# An antibody Fv against a CdiI immunity protein

The target is a CdiI immunity protein domain-containing protein from Bacteroidales: MNSDLLFYLFNDFIGGADDDNLSMKYLNLDLNDSCSLRKFICDEIKPFFEAHFSLAQKEELYAFLLKLESGEIKLDVNEFENQLFPFNTPNNLHGFYKIIRNVLYE

The starting Fv, with heavy (HC) and light (LC) chains each numbered sequentially: VH: EVQLVESGGGLVQPGGSLRLSCAASGYTFKYREVHWVRQAPGKGLEWVGYNVALTDYSNYNEKFKGRFTISSDKSKNTAYLQMNSLRAEDTAVYYCSRGSVHGALDYWGQGTLVTVSS VL: DIQMTQSPSSLSASVGDRVTITCRASQAINDELAWYQQKPGKAPKLLIYSASSLHTGVPSRFSGSGSGTDFTLTISSLQPEDFATYYCQEYYSLSPTFGQGTKVEIK

Computed backbone of the complex, before any changes:
Amino acid sequence: MNSDLLFYLFNDFIGGADDDNLSMKYLNLDLNDSCSLRKFICDEIKPFFEAHFSLAQKEELYAFLLKLESGEIKLDVNEFENQLFPFNTPNNLHGFYKIIRNVLYE
Amino acid sequence: EVQLVESGGGLVQPGGSLRLSCAASGYTFKYREVHWVRQAPGKGLEWVGYNVALTDYSNYNEKFKGRFTISSDKSKNTAYLQMNSLRAEDTAVYYCSRGSVHGALDYWGQGTLVTVSS
Amino acid sequence: DIQMTQSPSSLSASVGDRVTITCRASQAINDELAWYQQKPGKAPKLLIYSASSLHTGVPSRFSGSGSGTDFTLTISSLQPEDFATYYCQEYYSLSPTFGQGTKVEIK
Repeated sequence: MNSDLLFYLFNDFIGGADDDNLSMKYLNLDLNDSCSLRKFICDEIKPFFEAHFSLAQKEELYAFLLKLESGEIKLDVNEFENQLFPFNTPNNLHGFYKIIRNVLYE
Repeated sequence: EVQLVESGGGLVQPGGSLRLSCAASGYTFKYREVHWVRQAPGKGLEWVGYNVALTDYSNYNEKFKGRFTISSDKSKNTAYLQMNSLRAEDTAVYYCSRGSVHGALDYWGQGTLVTVSS
Repeated sequence: DIQMTQSPSSLSASVGDRVTITCRASQAINDELAWYQQKPGKAPKLLIYSASSLHTGVPSRFSGSGSGTDFTLTISSLQPEDFATYYCQEYYSLSPTFGQGTKVEIK
């Protein structure tokens, strides 16, 4: 399991080059606001996840999210910031990963 | 539609063991947390832990670690709470509940009573 | 572990009263707080999640507010079926914690 699947979820937002309307819509998204985060994941990330991930990839990502959530694995802060630019870094990373897991695998 | 039904409660002597079951239906069991929460007579709610069936991963209130084990069987849509070395203070109603997509506990069983007395 | 302190421990109120219950966390928990209602002999029932979002089917007289450490549940006009014990719970941490409960009794 590696971070590539996690960052693939956010591929359309990383670098900001592909969809100016989508980037502008979420310019002020605060990943510490759990309602806004859940809505963002549900509206923008989950459809991509459902369309582009195989069953095996979905279960692999699930297991990886659990390890991040529990703290068994930690992403480097620089890696997180480099890959999830332009979003802010959540102050509660295990809660952030838990919200992603809960929304995607509803 | 979503249902959680606890079973396995009863009277047990101090030092004894008991296994509780939580039968779930109406949703995709393997992806959702099943939490255990207990309530001693006349007292508040106390979180025991949760299990996620896909990986059989469990997380515990540190107070119970070592004596209690939470597990599941995804082929039966059932979560389990194994309680060992039971003490009088473990007397409580034990609830199972589902973790919501929001993080809260959105569906609860009706509870099963465990009484630990000599 | 995060400590959740509810105030008051109990209160007496009449039908139609505005009731306010507070919950304080020992550290900031963003908006990751839920409120539950429990009637005697029954399982708890989710009222509010994410501090202020009403769970499906909960009457609009219930509202929640707050973020960080200080949270409030308000019942704008108390009804006979609202006499119960109310619990807050944080789910910010890996080990979620309940408040000790607030019993709302008929005056």

All structures and outcomes here are computed predictions, untested by experiment.

Step 1. Under LC Y49F + LC Y92D, predicted affinity moves downward. LC Y49 has no steady contact, whereas LC Y92 lies against target N92 and makes backbone hydrogen bonds with target N92 and H94. The variant cannot be placed reliably, so the lost LC Y92 ring is only a suspected cause.

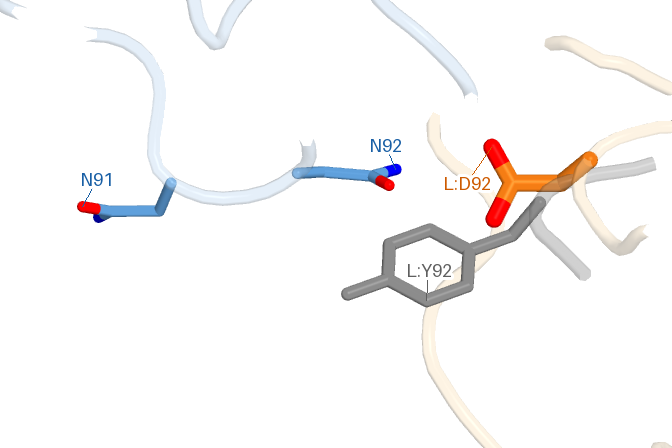
LC Y92D near target N91 and N92, with the old side chain gray, the new one orange and target residues blue. Only one of the repeated predictions is pictured each time, with dashes for its possible hydrogen bonds; a bond that most other predictions lack is treated as absent in the text.

Step 2. Following LC E32Q, the binder is expected to hold the target more tightly. Both side chains hydrogen-bond to target N92, so the contacts leave the gain unexplained, though a neutral amide may be easier to withdraw from water than a carboxylate. The replacement is kept.

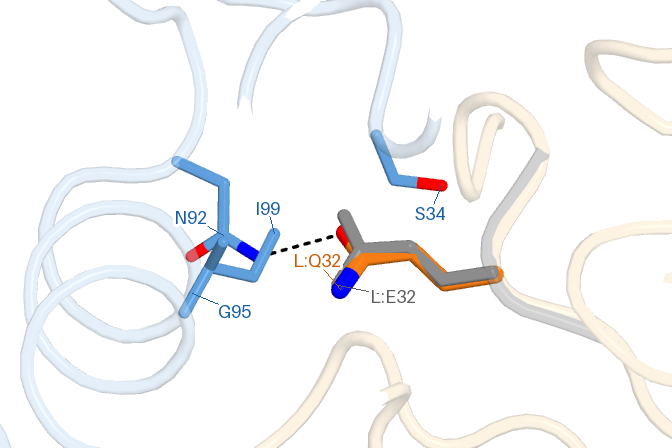
LC E32Q with target S34, N92 and I99.

Step 3. What HC G99L + HC G103L produces is much tighter predicted binding. The glycines offer almost no contact. HC L103 now rests against target K98, I99 and N102, while HC L99 only grazes target K98 and N102. Added nonpolar packing probably helps, although neither leucine is tested alone. Both are carried forward.

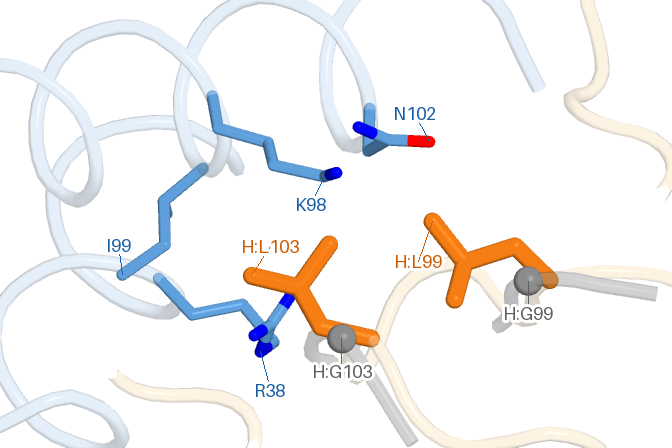
HC G99L + HC G103L with target K98, I99 and N102.

Step 4. As a variant of the best design so far, HC Y31I + HC V52P + LC D31L is predicted to be a far weaker binder. HC Y31 and HC V52 both lean on target Y62, and LC D31 hydrogen-bonds to target S34. Two separate patches are thus altered, and no dependable pose emerges to show which matters more.

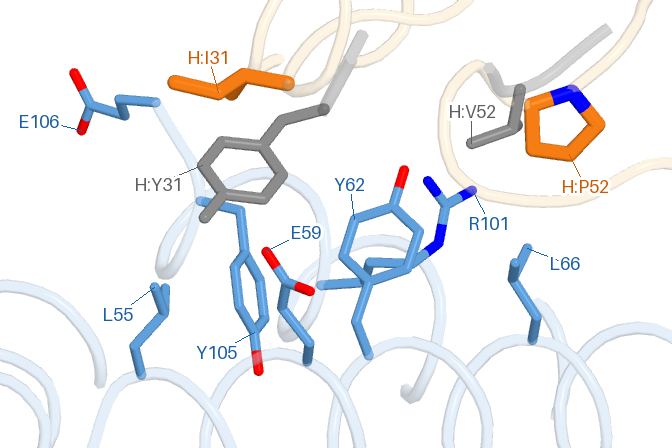
HC Y31I + HC V52P laid onto the earlier pose, near target Y62, L66 and Y105.

Step 5. For HC V52Y + HC H102W, predicted binding is sharply down. HC Y52 adds a hydrogen bond to target Y62, while HC W102 still touches target R38 but loses histidine's hydrogen bond. Nearby, HC K30 and HC L54 let go of target E59, and HC Y31 loses its backbone bond to target Y62. The larger rings may displace their neighbours.

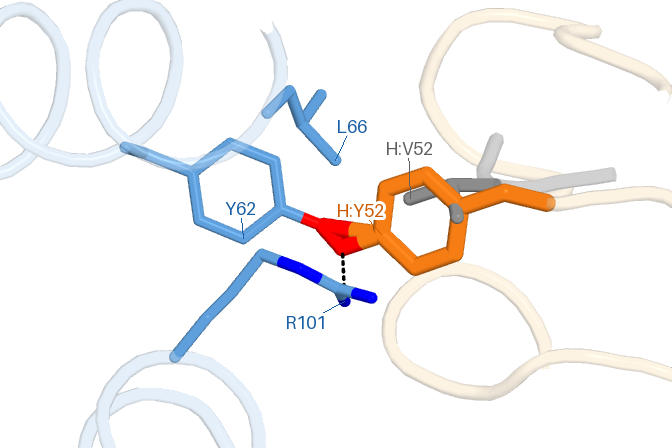
HC V52Y with target Y62, L66 and R101.

Step 6. Under HC Y31A + HC H102G, computed affinity falls. HC A31 keeps the backbone bond but lacks the ring that covers target Y62 and Y105, and HC G102 scarcely reaches target R38. Contacts with target E59 also disappear, and new packing elsewhere apparently fails to compensate.

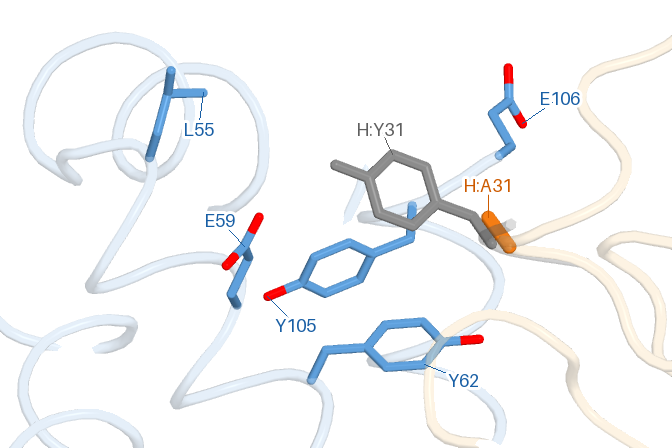
HC Y31A with target E59, Y62 and Y105.

Step 7. Following HC V101R, the binder is expected to hold less tightly. Valine's backbone bond to target R38 and its packing against target E106 are lost. Arginine bonds to the backbone of target V103 but sits near the positive target K46, plausibly a cost when no salt bridge offsets it.

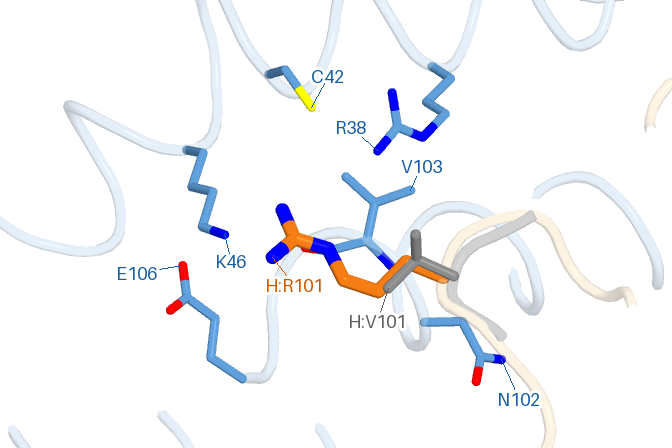
HC V101R with target R38, K46, V103 and E106.

Step 8. What HC L103N produces is weaker modelled binding. Asparagine still touches target K98 and hydrogen-bonds to target N102, but gives up target I99. Since the two side chains are similar in size, this site seems to prefer nonpolar packing to an extra polar bond.

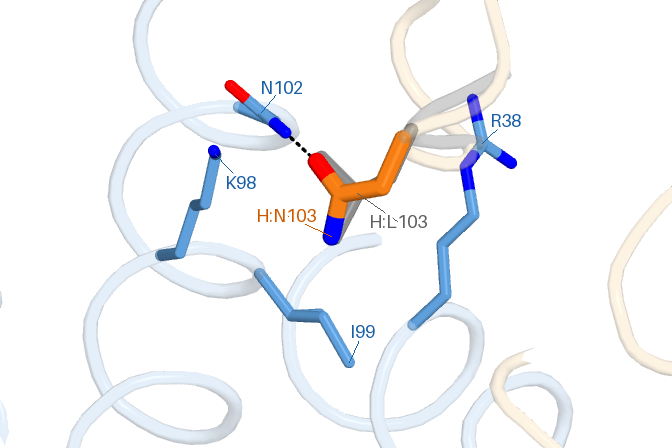
HC L103N with target K98, I99 and N102.

Step 9. As a variant of the best design so far, HC S100G + HC V101R + HC H102I is a stronger predicted binder. HC R101 remains near target K46, but now forms a salt bridge with target E106 and packs along target K46, V103 and E106. HC G100 and HC I102 make only glancing contact, while LC Y49 meets target R38 and HC Y50 bonds to target E69. LC Q32 loses its bond to target N92. Given step 7, the neighbouring replacements probably let arginine settle differently. All three are kept.

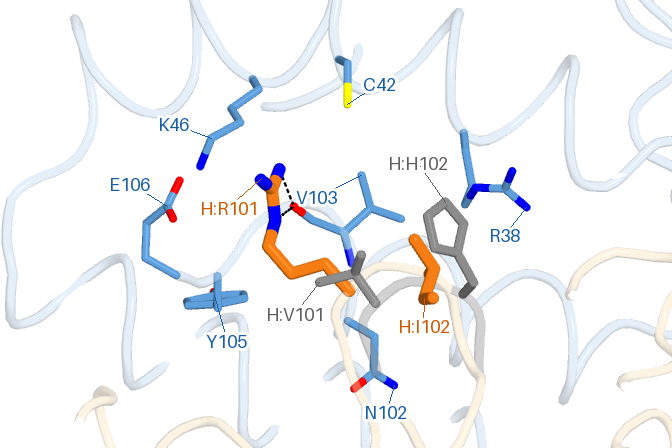
HC V101R + HC H102I with target R38, K46, V103 and E106.

Step 10. For HC L54K + LC Y92T, predicted binding is steeply down. HC L54 ordinarily rests on target E59 and Y62, and LC Y92 on target N92. Lysine could in principle pair with that glutamate, but the variant yields no trustworthy pose to support this.

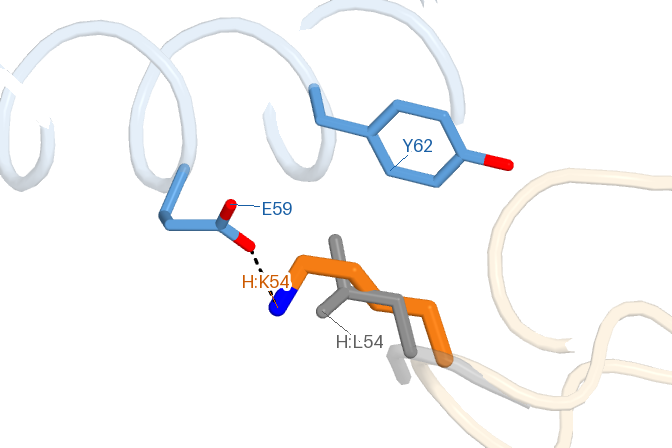
HC L54K with target E59 and Y62.

Step 11. Under HC K30R + HC Y31N + LC D31L, modelled affinity moves far downward. The original residues supply, respectively, a salt bridge to target E59, a ring against target Y62 and Y105, and hydrogen bonds to target S34 and C35. Arginine preserves the charge, so the other replacements look likelier causes, but the pose is uncertain.

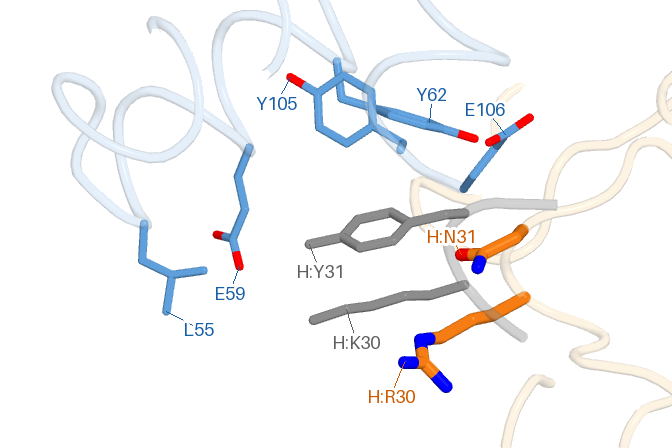
HC K30R + HC Y31N with target E59, Y62 and Y105.

Step 12. Following HC E33R + HC I102V + HC L103F, the binder is expected to hold far less tightly. HC E33 forms salt bridges with target K98 and R101, which arginine would presumably repel. Phenylalanine may also crowd the HC L103 site, while HC I102 has little contact to lose. Without a reliable pose, these remain conjectures.

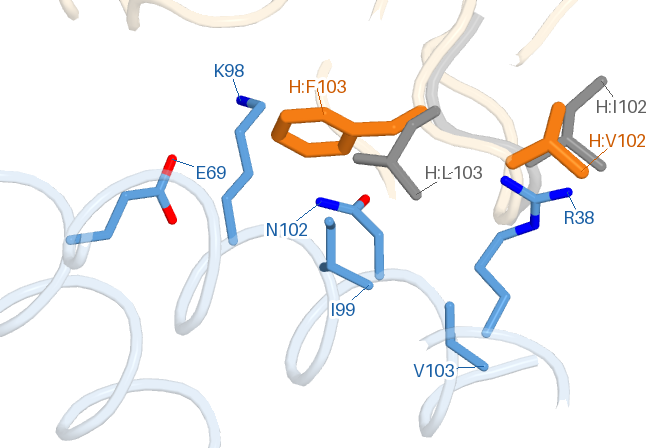
HC I102V + HC L103F laid onto the earlier pose, near target R38, K98, I99 and N102.

Step 13. What LC D31F + LC S93T produces is much weaker predicted binding. LC F31 touches target D33 but forfeits aspartate's hydrogen bonds to target S34 and C35. LC T93 loses only a faint contact with target H94, and HC Y50 releases target E69. The aspartate's bonds seem to outweigh its repulsion from target D33.

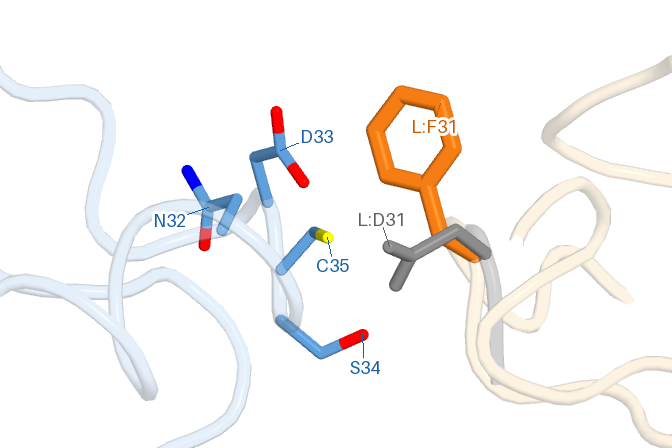
LC D31F with target D33, S34 and C35.

Step 14. As a variant of the best design so far, HC Y50W + HC V52I + LC D31G is computed to be a far weaker binder. HC W50 trades a hydrogen bond with target E69 for packing against target L66, and HC I52 stays on target Y62. LC G31 makes no lasting contact, and LC N30 and LC S50 lose hydrogen bonds too, suggesting that this polar patch loosens.

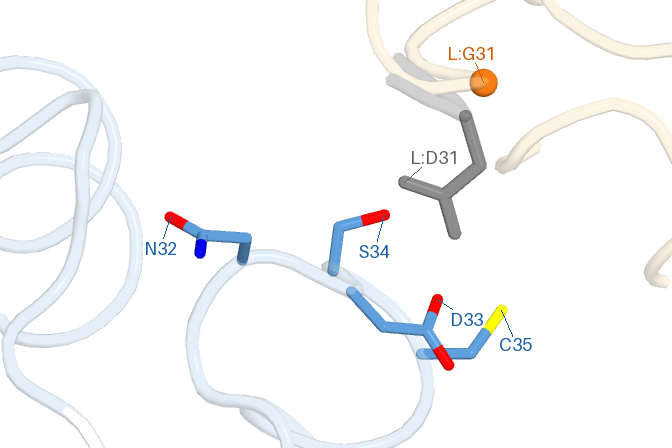
LC D31G with target D33, S34 and C35.

Step 15. For HC Y50W + HC L99I + HC R101S, predicted binding is about flat. The salt bridge to target E106 and the bond to target E69 vanish. In exchange, HC W50 meets target L66, HC I99 meets target N102, and HC T28 bonds to the backbone of target E106. Gains and losses may cancel, and the replacements are not kept.

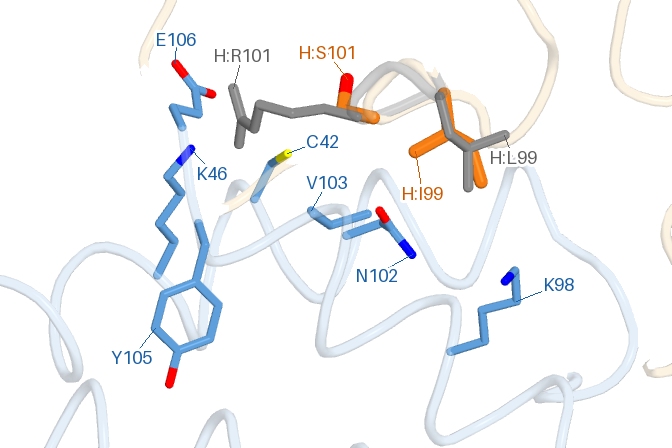
HC L99I + HC R101S with target N102, V103 and E106.

The best design overall comes from step 9 and carries LC E32Q + HC G99L + HC S100G + HC V101R + HC H102I + HC G103L. Its interface is confidently modelled, and its predicted binding is far stronger than at the start.

Its sequence: VH: EVQLVESGGGLVQPGGSLRLSCAASGYTFKYREVHWVRQAPGKGLEWVGYNVALTDYSNYNEKFKGRFTISSDKSKNTAYLQMNSLRAEDTAVYYCSRLGRILALDYWGQGTLVTVSS VL: DIQMTQSPSSLSASVGDRVTITCRASQAINDQLAWYQQKPGKAPKLLIYSASSLHTGVPSRFSGSGSGTDFTLTISSLQPEDFATYYCQEYYSLSPTFGQGTKVEIK

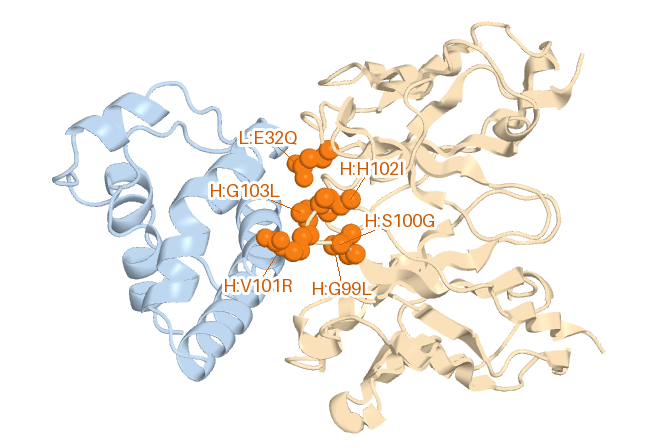
The final complex, with the target pale blue, the binder pale orange and side chains that differ from the start as orange spheres.

Against this target, the predictions favor leucine at HC 103, against target K98, I99 and N102, and a neutral amide at LC 32, both supported by single replacements. Arginine at HC 101 suits a loop that lets it pair with target E106, but appears dispensable.

On the less direct evidence of combined replacements, they favor tyrosine at HC 31 and modest nonpolar side chains at HC 52 and HC 54, all around target Y62. They also favor lysine at HC 30 facing target E59, an acid at HC 33 facing target K98 and R101, aspartate at LC 31 for target S34 and C35, and tyrosine at LC 92 against target N92. They argue against crowding target Y62, stripping away those two tyrosine rings, reversing the charge at HC 33, or leaving LC 31 without a hydrogen-bonding side chain.